Side chains at the interface of a minibinder and a Pseudomonas AlpA protein

The target was an AlpA family phage regulatory protein from Pseudomonas. Its site combined a helical surface with an adjoining loop rich in lysine and arginine, and the design was an 88-residue helical minibinder. All structures and binding effects described here were computed, and would need confirming by experiment.

Target sequence: MNHSTNAPIVFLALPEVKRRTGMGTTYIYTEMNAGRFPKAVRVGKRATRWIEAEVDHWCQQRIDASRPMEPEEQAA

Starting binder sequence: MSRSERIFNGVIRRIEDNNMTLDQALELIKSVLEKMSPEERRELKAFLKRELKRLEAQADFFAEENDLRLFVIHAMIQMLTEMEAANQ

Structure prediction before any mutation:
């Protein structure tokens, strides 16, 4: 069976990061450089990419932060 | 070529020529900005915002050759903004 359950590392270019996060270019870079979004890696002389698993994890963290388990968090 | 543009292009060239990681690039950027006067920093920030708008308007905005320029622009704007806040 050659269709593996092991996920390969997937690199995302900026357009794909935008599509997955719904964020604009400036917001992505601002949050990345402030340490609040996954840091890109250089994959060539000028090319930078994001790691899919890291972006997906960040998205889940943002979902959790935006949907507190109870309303009292929003009131405080 | 303005002084701001010269500084910006010089940083890009140094990152490329030395094959810097993005962490190394951030350290270089910080050191360059720390040596600038407040007036030079304000002028550079204005240049960077204009350059970003120019790049965003280009059909080839997402070409791989623009990736480093976009990184440096956003890193510089962020650091300059933080430096302004620290001096207020």
């Amino acid at each position: 069976m050659n269709h593996s359950t092991n996920a390969p590392i997937v690199f995302l270019a900026l357009p794909e990061v935008k599509r997955r996060t719904g964020m604009g270019t400036t917001y992505i870079y601002t949050e990345m450089n402030a340490g609040r979004f996954p840091k890109a890696v250089r994959v060539g002389k000028r090319a930078t990419r994001w790691i899919e698993a890291e972006v997906d994890h960040w998205c889940q963290q943002r979902i959790d932060a935006s949907r507190p388990m109870e309303p009292e968090e929003q009131a405080a | 070529m303005s002084r701001s543009e010269r500084i910006f292009n010089g940083v890009i060239r140094r990152i490329e020529d030395n094959n810097m990681t993005l962490d190394q690039a951030l350290e270089l950027i910080k050191s360059v900005l720390e040596k600038m006067s407040p007036e030079e920093r304000r002028e550079l920030k204005a240049f960077l915002k204009r350059e970003l708008k120019r790049l965003e308007a280009q059909a080839d905005f997402f070409a791989e050759e623009n990736d480093l320029r976009l990184f440096v622009i956003h890193a510089m704007i962020q650091m300059l903004t933080e430096m302004e806040a620290a001096n207020q």

The helical part of the site included target L14, P15, K18, T25, T26, Y29 and M32, while the loop ran from K39 to R49. Edits always refer to the binder. Each mutant was made from, and compared with, the incumbent, meaning the best design up to that point.

The first mutant carried E64L in helix 4, where the glutamate lay against target A47 and R49 and formed a salt bridge with the arginine. Predicted binding was weaker, and the edit was dropped. The complex could not be modelled with confidence, but leucine cannot pair with a positive charge, which offered a likely explanation.

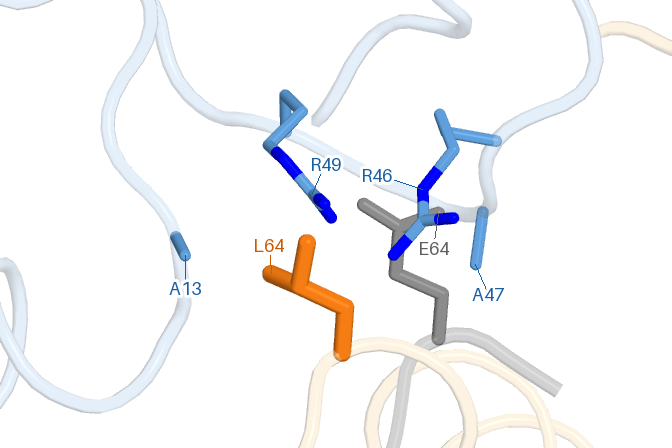
E64L near target A13, R46, A47 and R49, with the old side chain gray, the new one orange and the target's residues blue. Only one of the repeated predictions is pictured each time, with dashes for its possible hydrogen bonds; the text follows the consensus of the predictions, so the two can differ.

L26N changed a helix 2 leucine that only grazed target N33. The edit was expected to help greatly, and this mutant became the incumbent. The asparagine had no consistent partner on the target, but binder E16 now met target K45, and binder L68 rested against target R46 with a hydrogen bond between their backbones. The benefit seemed indirect, perhaps a better seating of the binder against the loop.

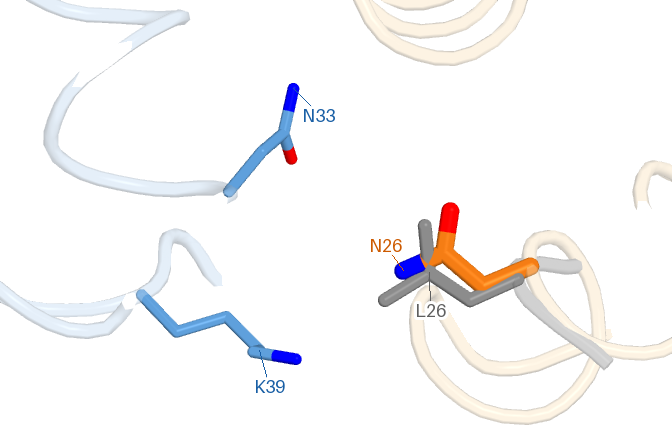
L26N with target N33 and K39.

Next came D23N with L68V. In helix 2, D23 formed a salt bridge with target K39, while L68 in helix 4 held target R46. Predicted binding fell sharply. The neutral asparagine hardly reached K39; the valine touched target R42 and R46 but lacked the backbone hydrogen bond; and binder L22 left target T48. Either edit could have loosened the grip on the loop.

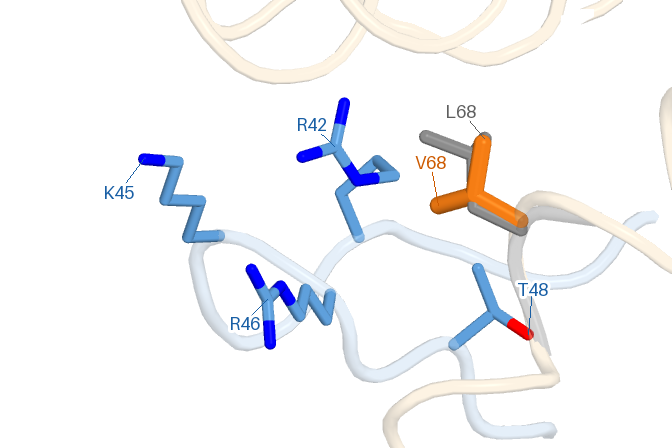
L68V with target R42, K45, R46 and T48.

F71A removed a helix 4 ring that sat against target Y29 and M32. This was expected to hurt badly, and no reliable placement of the binder emerged. A methyl group presumably could not cover the hydrophobic surface that the ring had buried.

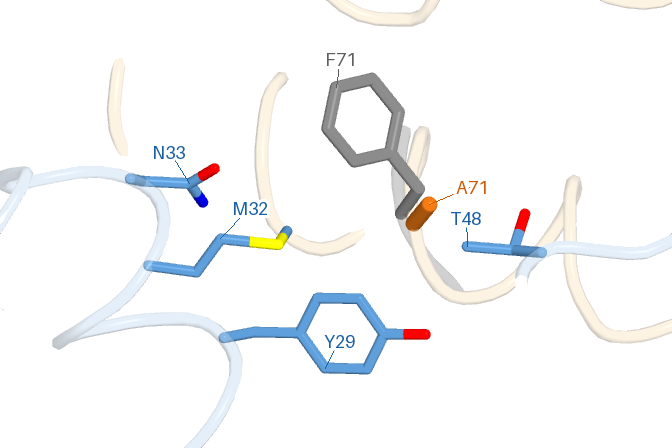
F71A with target Y29, M32, N33 and T48.

N26L and H74W were then tried together. N26 had no regular target contact, whereas H74 in helix 4 lay against target T26 and Y29 and hydrogen-bonded to the threonine. The pair gave much weaker predicted binding, with the arrangement of the complex left uncertain. Restoring the leucine undid the earlier helpful edit, so any further cost from the bulky tryptophan could not be separated out.

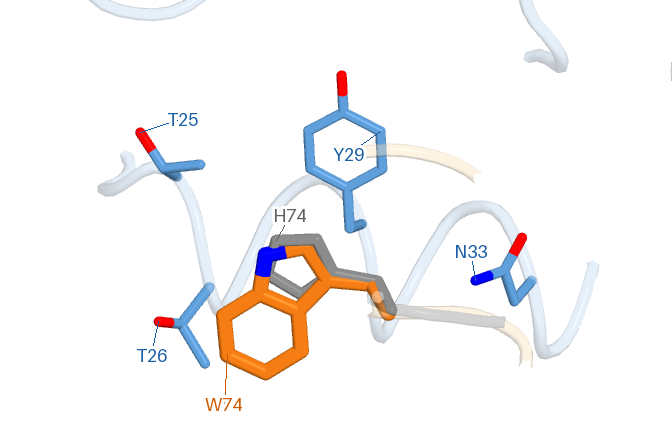
H74W with target T25, T26, Y29 and N33.

Another mutant combined E56D, at a helix 3 residue that brushed target T26, with E64M, at the glutamate touching target A47 and paired with R49. Here predicted binding was far weaker. The aspartate made no lasting contact, the methionine turned to target A13, and binder F62 lost target L14, P15 and K18. As with E64L, the missing salt bridge was a plausible cause, although E56D may have contributed.

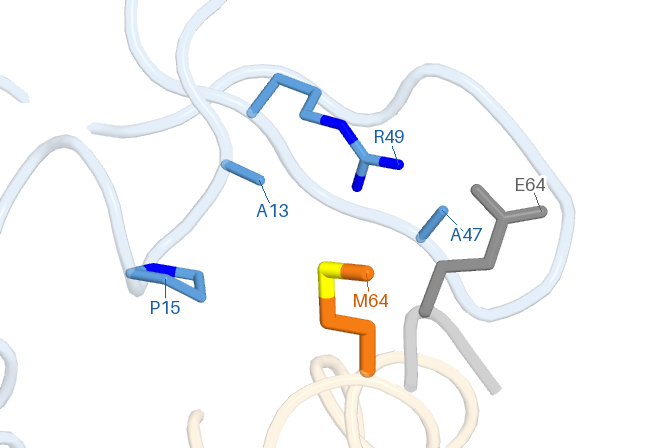
E64M with target A13, P15, A47 and R49.

F71H put a smaller, more polar ring in place of the one contacting target Y29 and M32. A large loss in predicted binding followed. Histidine kept Y29 but not M32, and a new contact between binder L22 and target V41 did not compensate. Aromatic character alone was apparently insufficient on this greasy patch.

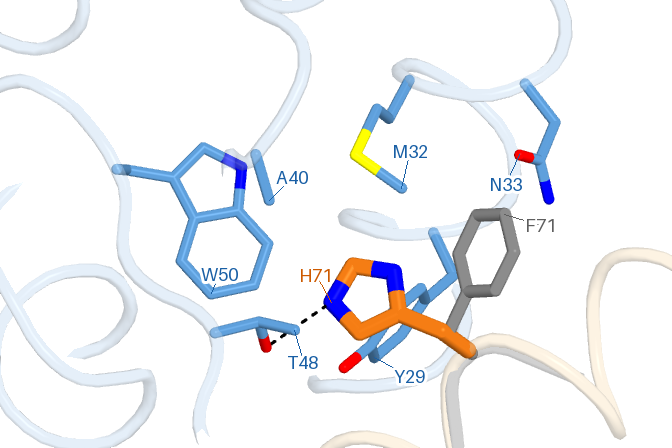
F71H with target Y29, M32, N33, A40, T48 and W50.

L70M and F71L changed helix 4 neighbours that both leaned on target Y29, with F71 also reaching M32. Together they were expected to hurt severely. The methionine only skimmed target T25 and Y29, although the leucine retained Y29 and M32 and added T48. Binder L22 lost target T48, and binder F62 lost target L14 and P15, suggesting that the altered shapes had shifted the wider interface.

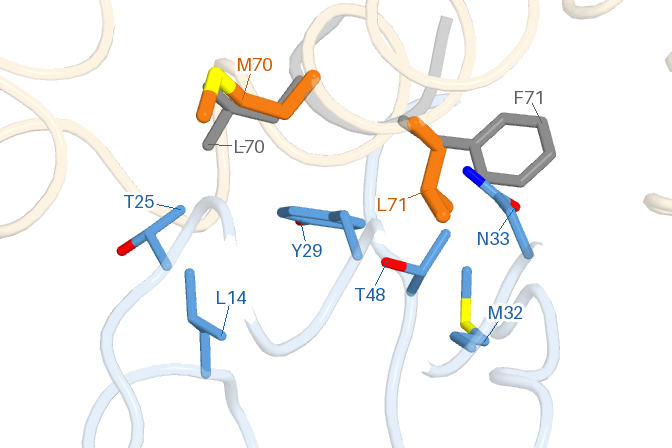
F71L and L70M with target L14, T25, Y29, M32, N33 and T48.

D23Y replaced the aspartate paired with target K39. Predicted binding was much weaker. The tyrosine found no stable partner, though binder L22 picked up target V41. This lone edit, in line with the mutant containing D23N, pointed to a need for negative charge opposite the lysine.

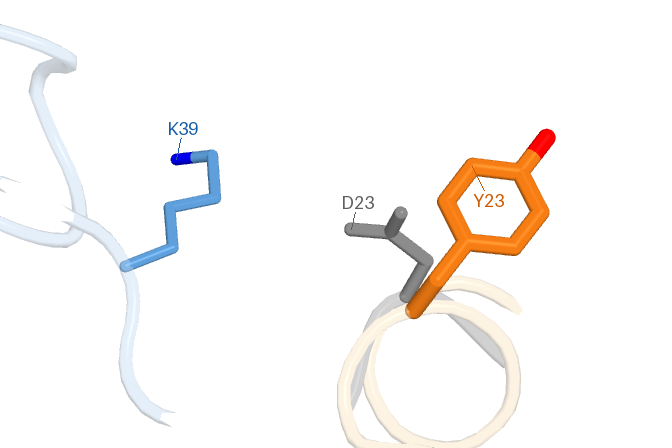
D23Y with target K39.

M20E was paired with Q78S. M20, in a binder loop, made a backbone hydrogen bond to target R42, and Q78 in helix 4 lightly touched target Y29, T30, N33 and A34. Predicted binding was stronger, and both edits were carried forward. The glutamate kept the hydrogen bond and the serine settled against N33. Binder L22 gained target V41, while binder H74 traded its hydrogen bond to target T26 for a backbone one with N33. Extra negative charge might have suited the basic loop, but neither edit was tested alone.

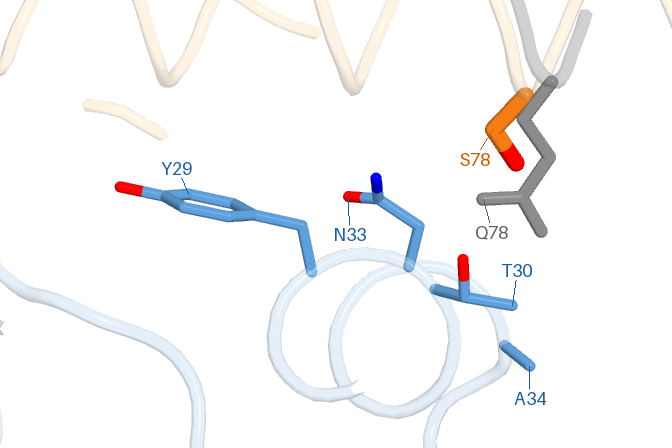
Q78S with target Y29, T30, N33 and A34.

R13E and S78F changed a helix 1 arginine with no persistent target contact and the serine beside target N33. The combination was expected to help, and it became the incumbent. E13 also stayed clear of the target, but the phenylalanine covered N33 and A34, and binder H74 regained its hydrogen bond to target T26. Broader coverage of the target helix or the change in overall charge could have been responsible.

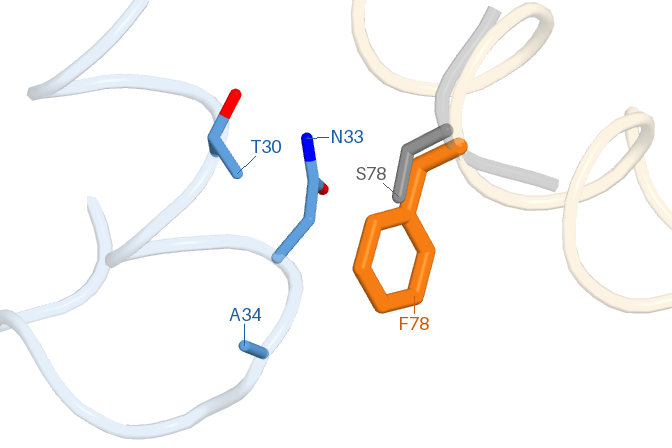
S78F with target T30, N33 and A34.

F78S took the ring away from target N33 and A34 while leaving binder E13 in place. Predicted binding weakened, so the phenylalanine stayed. Serine reached only N33, and the bond from binder H74 to target T26 disappeared. This isolated a benefit of F78, probably from its larger contact surface, while leaving the value of R13E open.

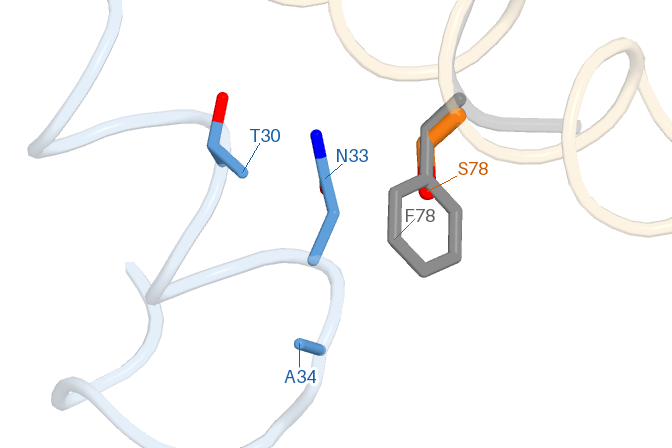
F78S with target T30, N33 and A34.

With F71G, the side chain lying on target Y29 and M32 was removed altogether. The expected harm was large. Glycine scarcely met Y29, and although binder L70 gained target T25, binder I15 lost a backbone hydrogen bond to target R42 and binder L22 lost target V41 and T48. The ring seemed to support neighbouring contacts too, and glycine may also have destabilised the helix.

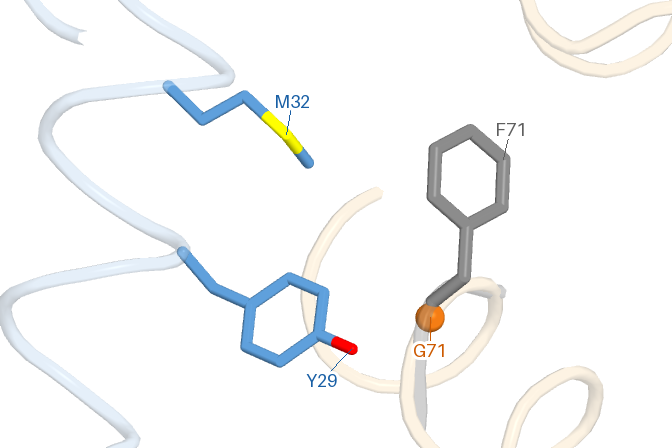
F71G with target Y29 and M32.

F62V and F71M altered a loop phenylalanine resting on target L14, P15 and K18, along with the one on target Y29 and M32. This mutant had weaker predicted binding. Valine made no dependable contact, whereas methionine kept both partners and extended to target T48 and W50. Binder L22 lost target T48, and binder H74 its bond to target T26. Uncovering the F62 patch could explain the decline, so methionine's own effect remained unknown.

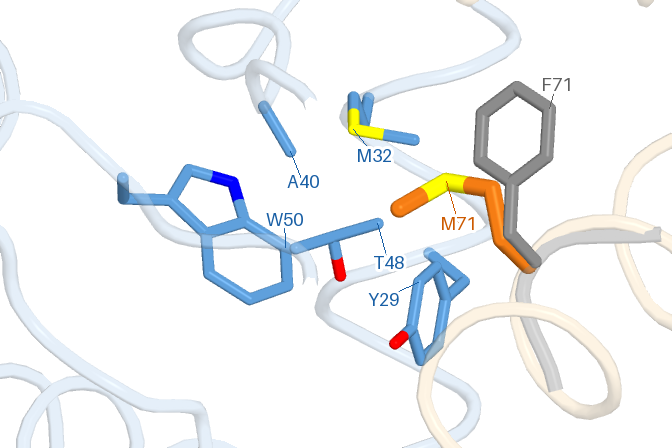
F71M with target Y29, M32, A40, T48 and W50.

E20M and F61V changed the residue making a backbone hydrogen bond to target R42 and a loop ring only just touching target T25. They were expected to hurt. Methionine preserved the hydrogen bond, valine had no regular contact, and binder L22 and F62 lost target T48 and K18, respectively. The result was compatible with a preference for E20, but the smaller side chain beside F62 could equally have mattered.

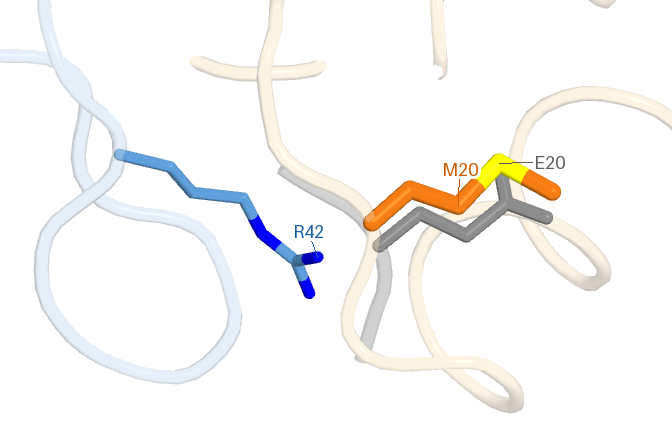
E20M with target R42.

N19E, at a loop residue on the fringe of target R42, was combined with F78W, at the ring covering target N33 and A34. Predicted binding was essentially unchanged, and the incumbent stood. The glutamate remained marginal to R42, and the tryptophan added target T30 while binder H74 lost its bond to target T26. A larger ring appeared to be tolerated, with no net advantage in this pairing.

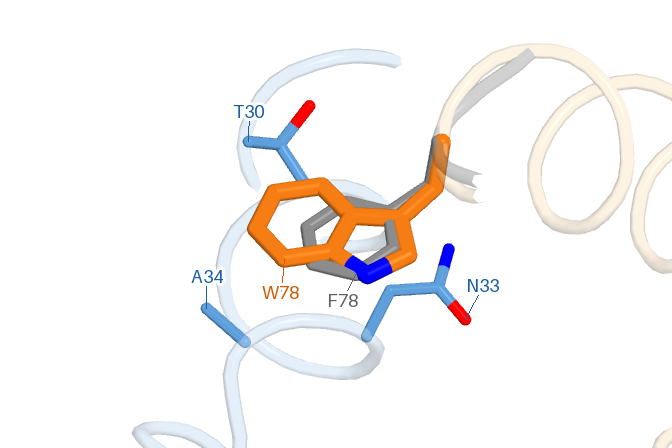
F78W with target T30, N33 and A34.

L22Y enlarged a helix 2 leucine nestled among target A40, V41, R42 and T48. Predicted binding came out weaker. Tyrosine kept all those neighbours and even hydrogen-bonded to T48, while binder H74 lost its bond to target T26. That bond had also gone in mutants that fared as well as their incumbent or better, so the contacts did not clearly explain the result.

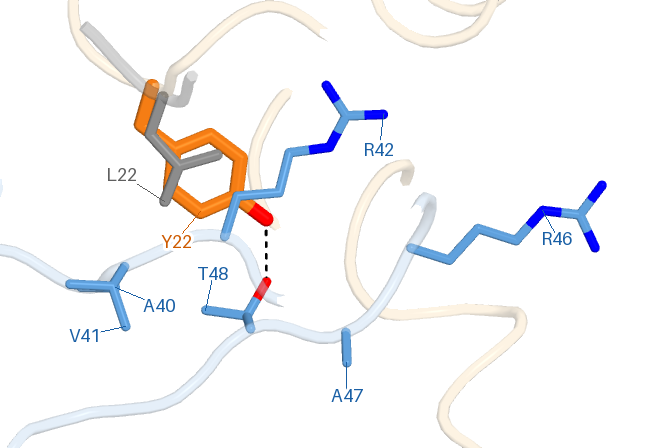
L22Y with target A40, V41, R42, R46, A47 and T48.

The best design overall was therefore the mutant that introduced R13E and S78F. Relative to the start it carried R13E, M20E, L26N and Q78F, with a confidently modelled interface and far stronger predicted binding.

Final binder sequence: MSRSERIFNGVIERIEDNNETLDQANELIKSVLEKMSPEERRELKAFLKRELKRLEAQADFFAEENDLRLFVIHAMIFMLTEMEAANQ

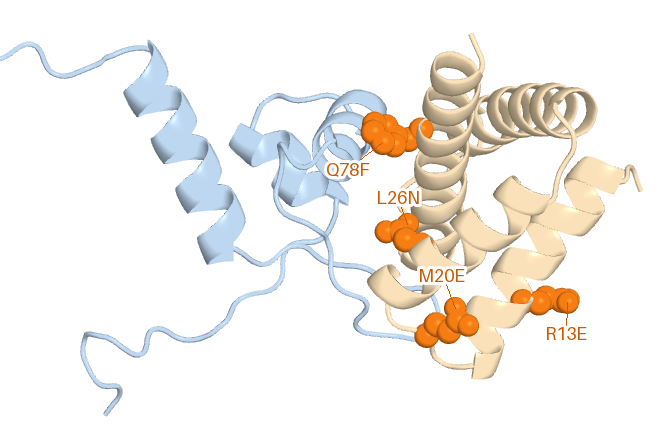
The whole final complex, with the target pale blue, the binder pale orange and the side chains that differ from the start as orange spheres.

Against the target's basic loop, the predictions favored acidic binder residues, with D23 facing K39 and E64 facing R49, and leucine over tyrosine at binder position 22. The final model also paired binder E16 with target R46 and binder D67 with target R49, although neither was varied. Backbone hydrogen bonds, from binder I15 and E20 to target R42 and from binder L68 to target R46, completed that side.

Against the target's helices, the predictions favored hydrophobic rings, above all F71 on Y29 and M32, and F78 on N33 and A34. Binder F62, L70 and H74 seemed worth keeping, though they were changed only alongside other residues. At the binder's edge, asparagine was much preferred to leucine at position 26. The changes to avoid were neutralising D23 or E64, making position 71 small or polar, and shrinking F78 to serine.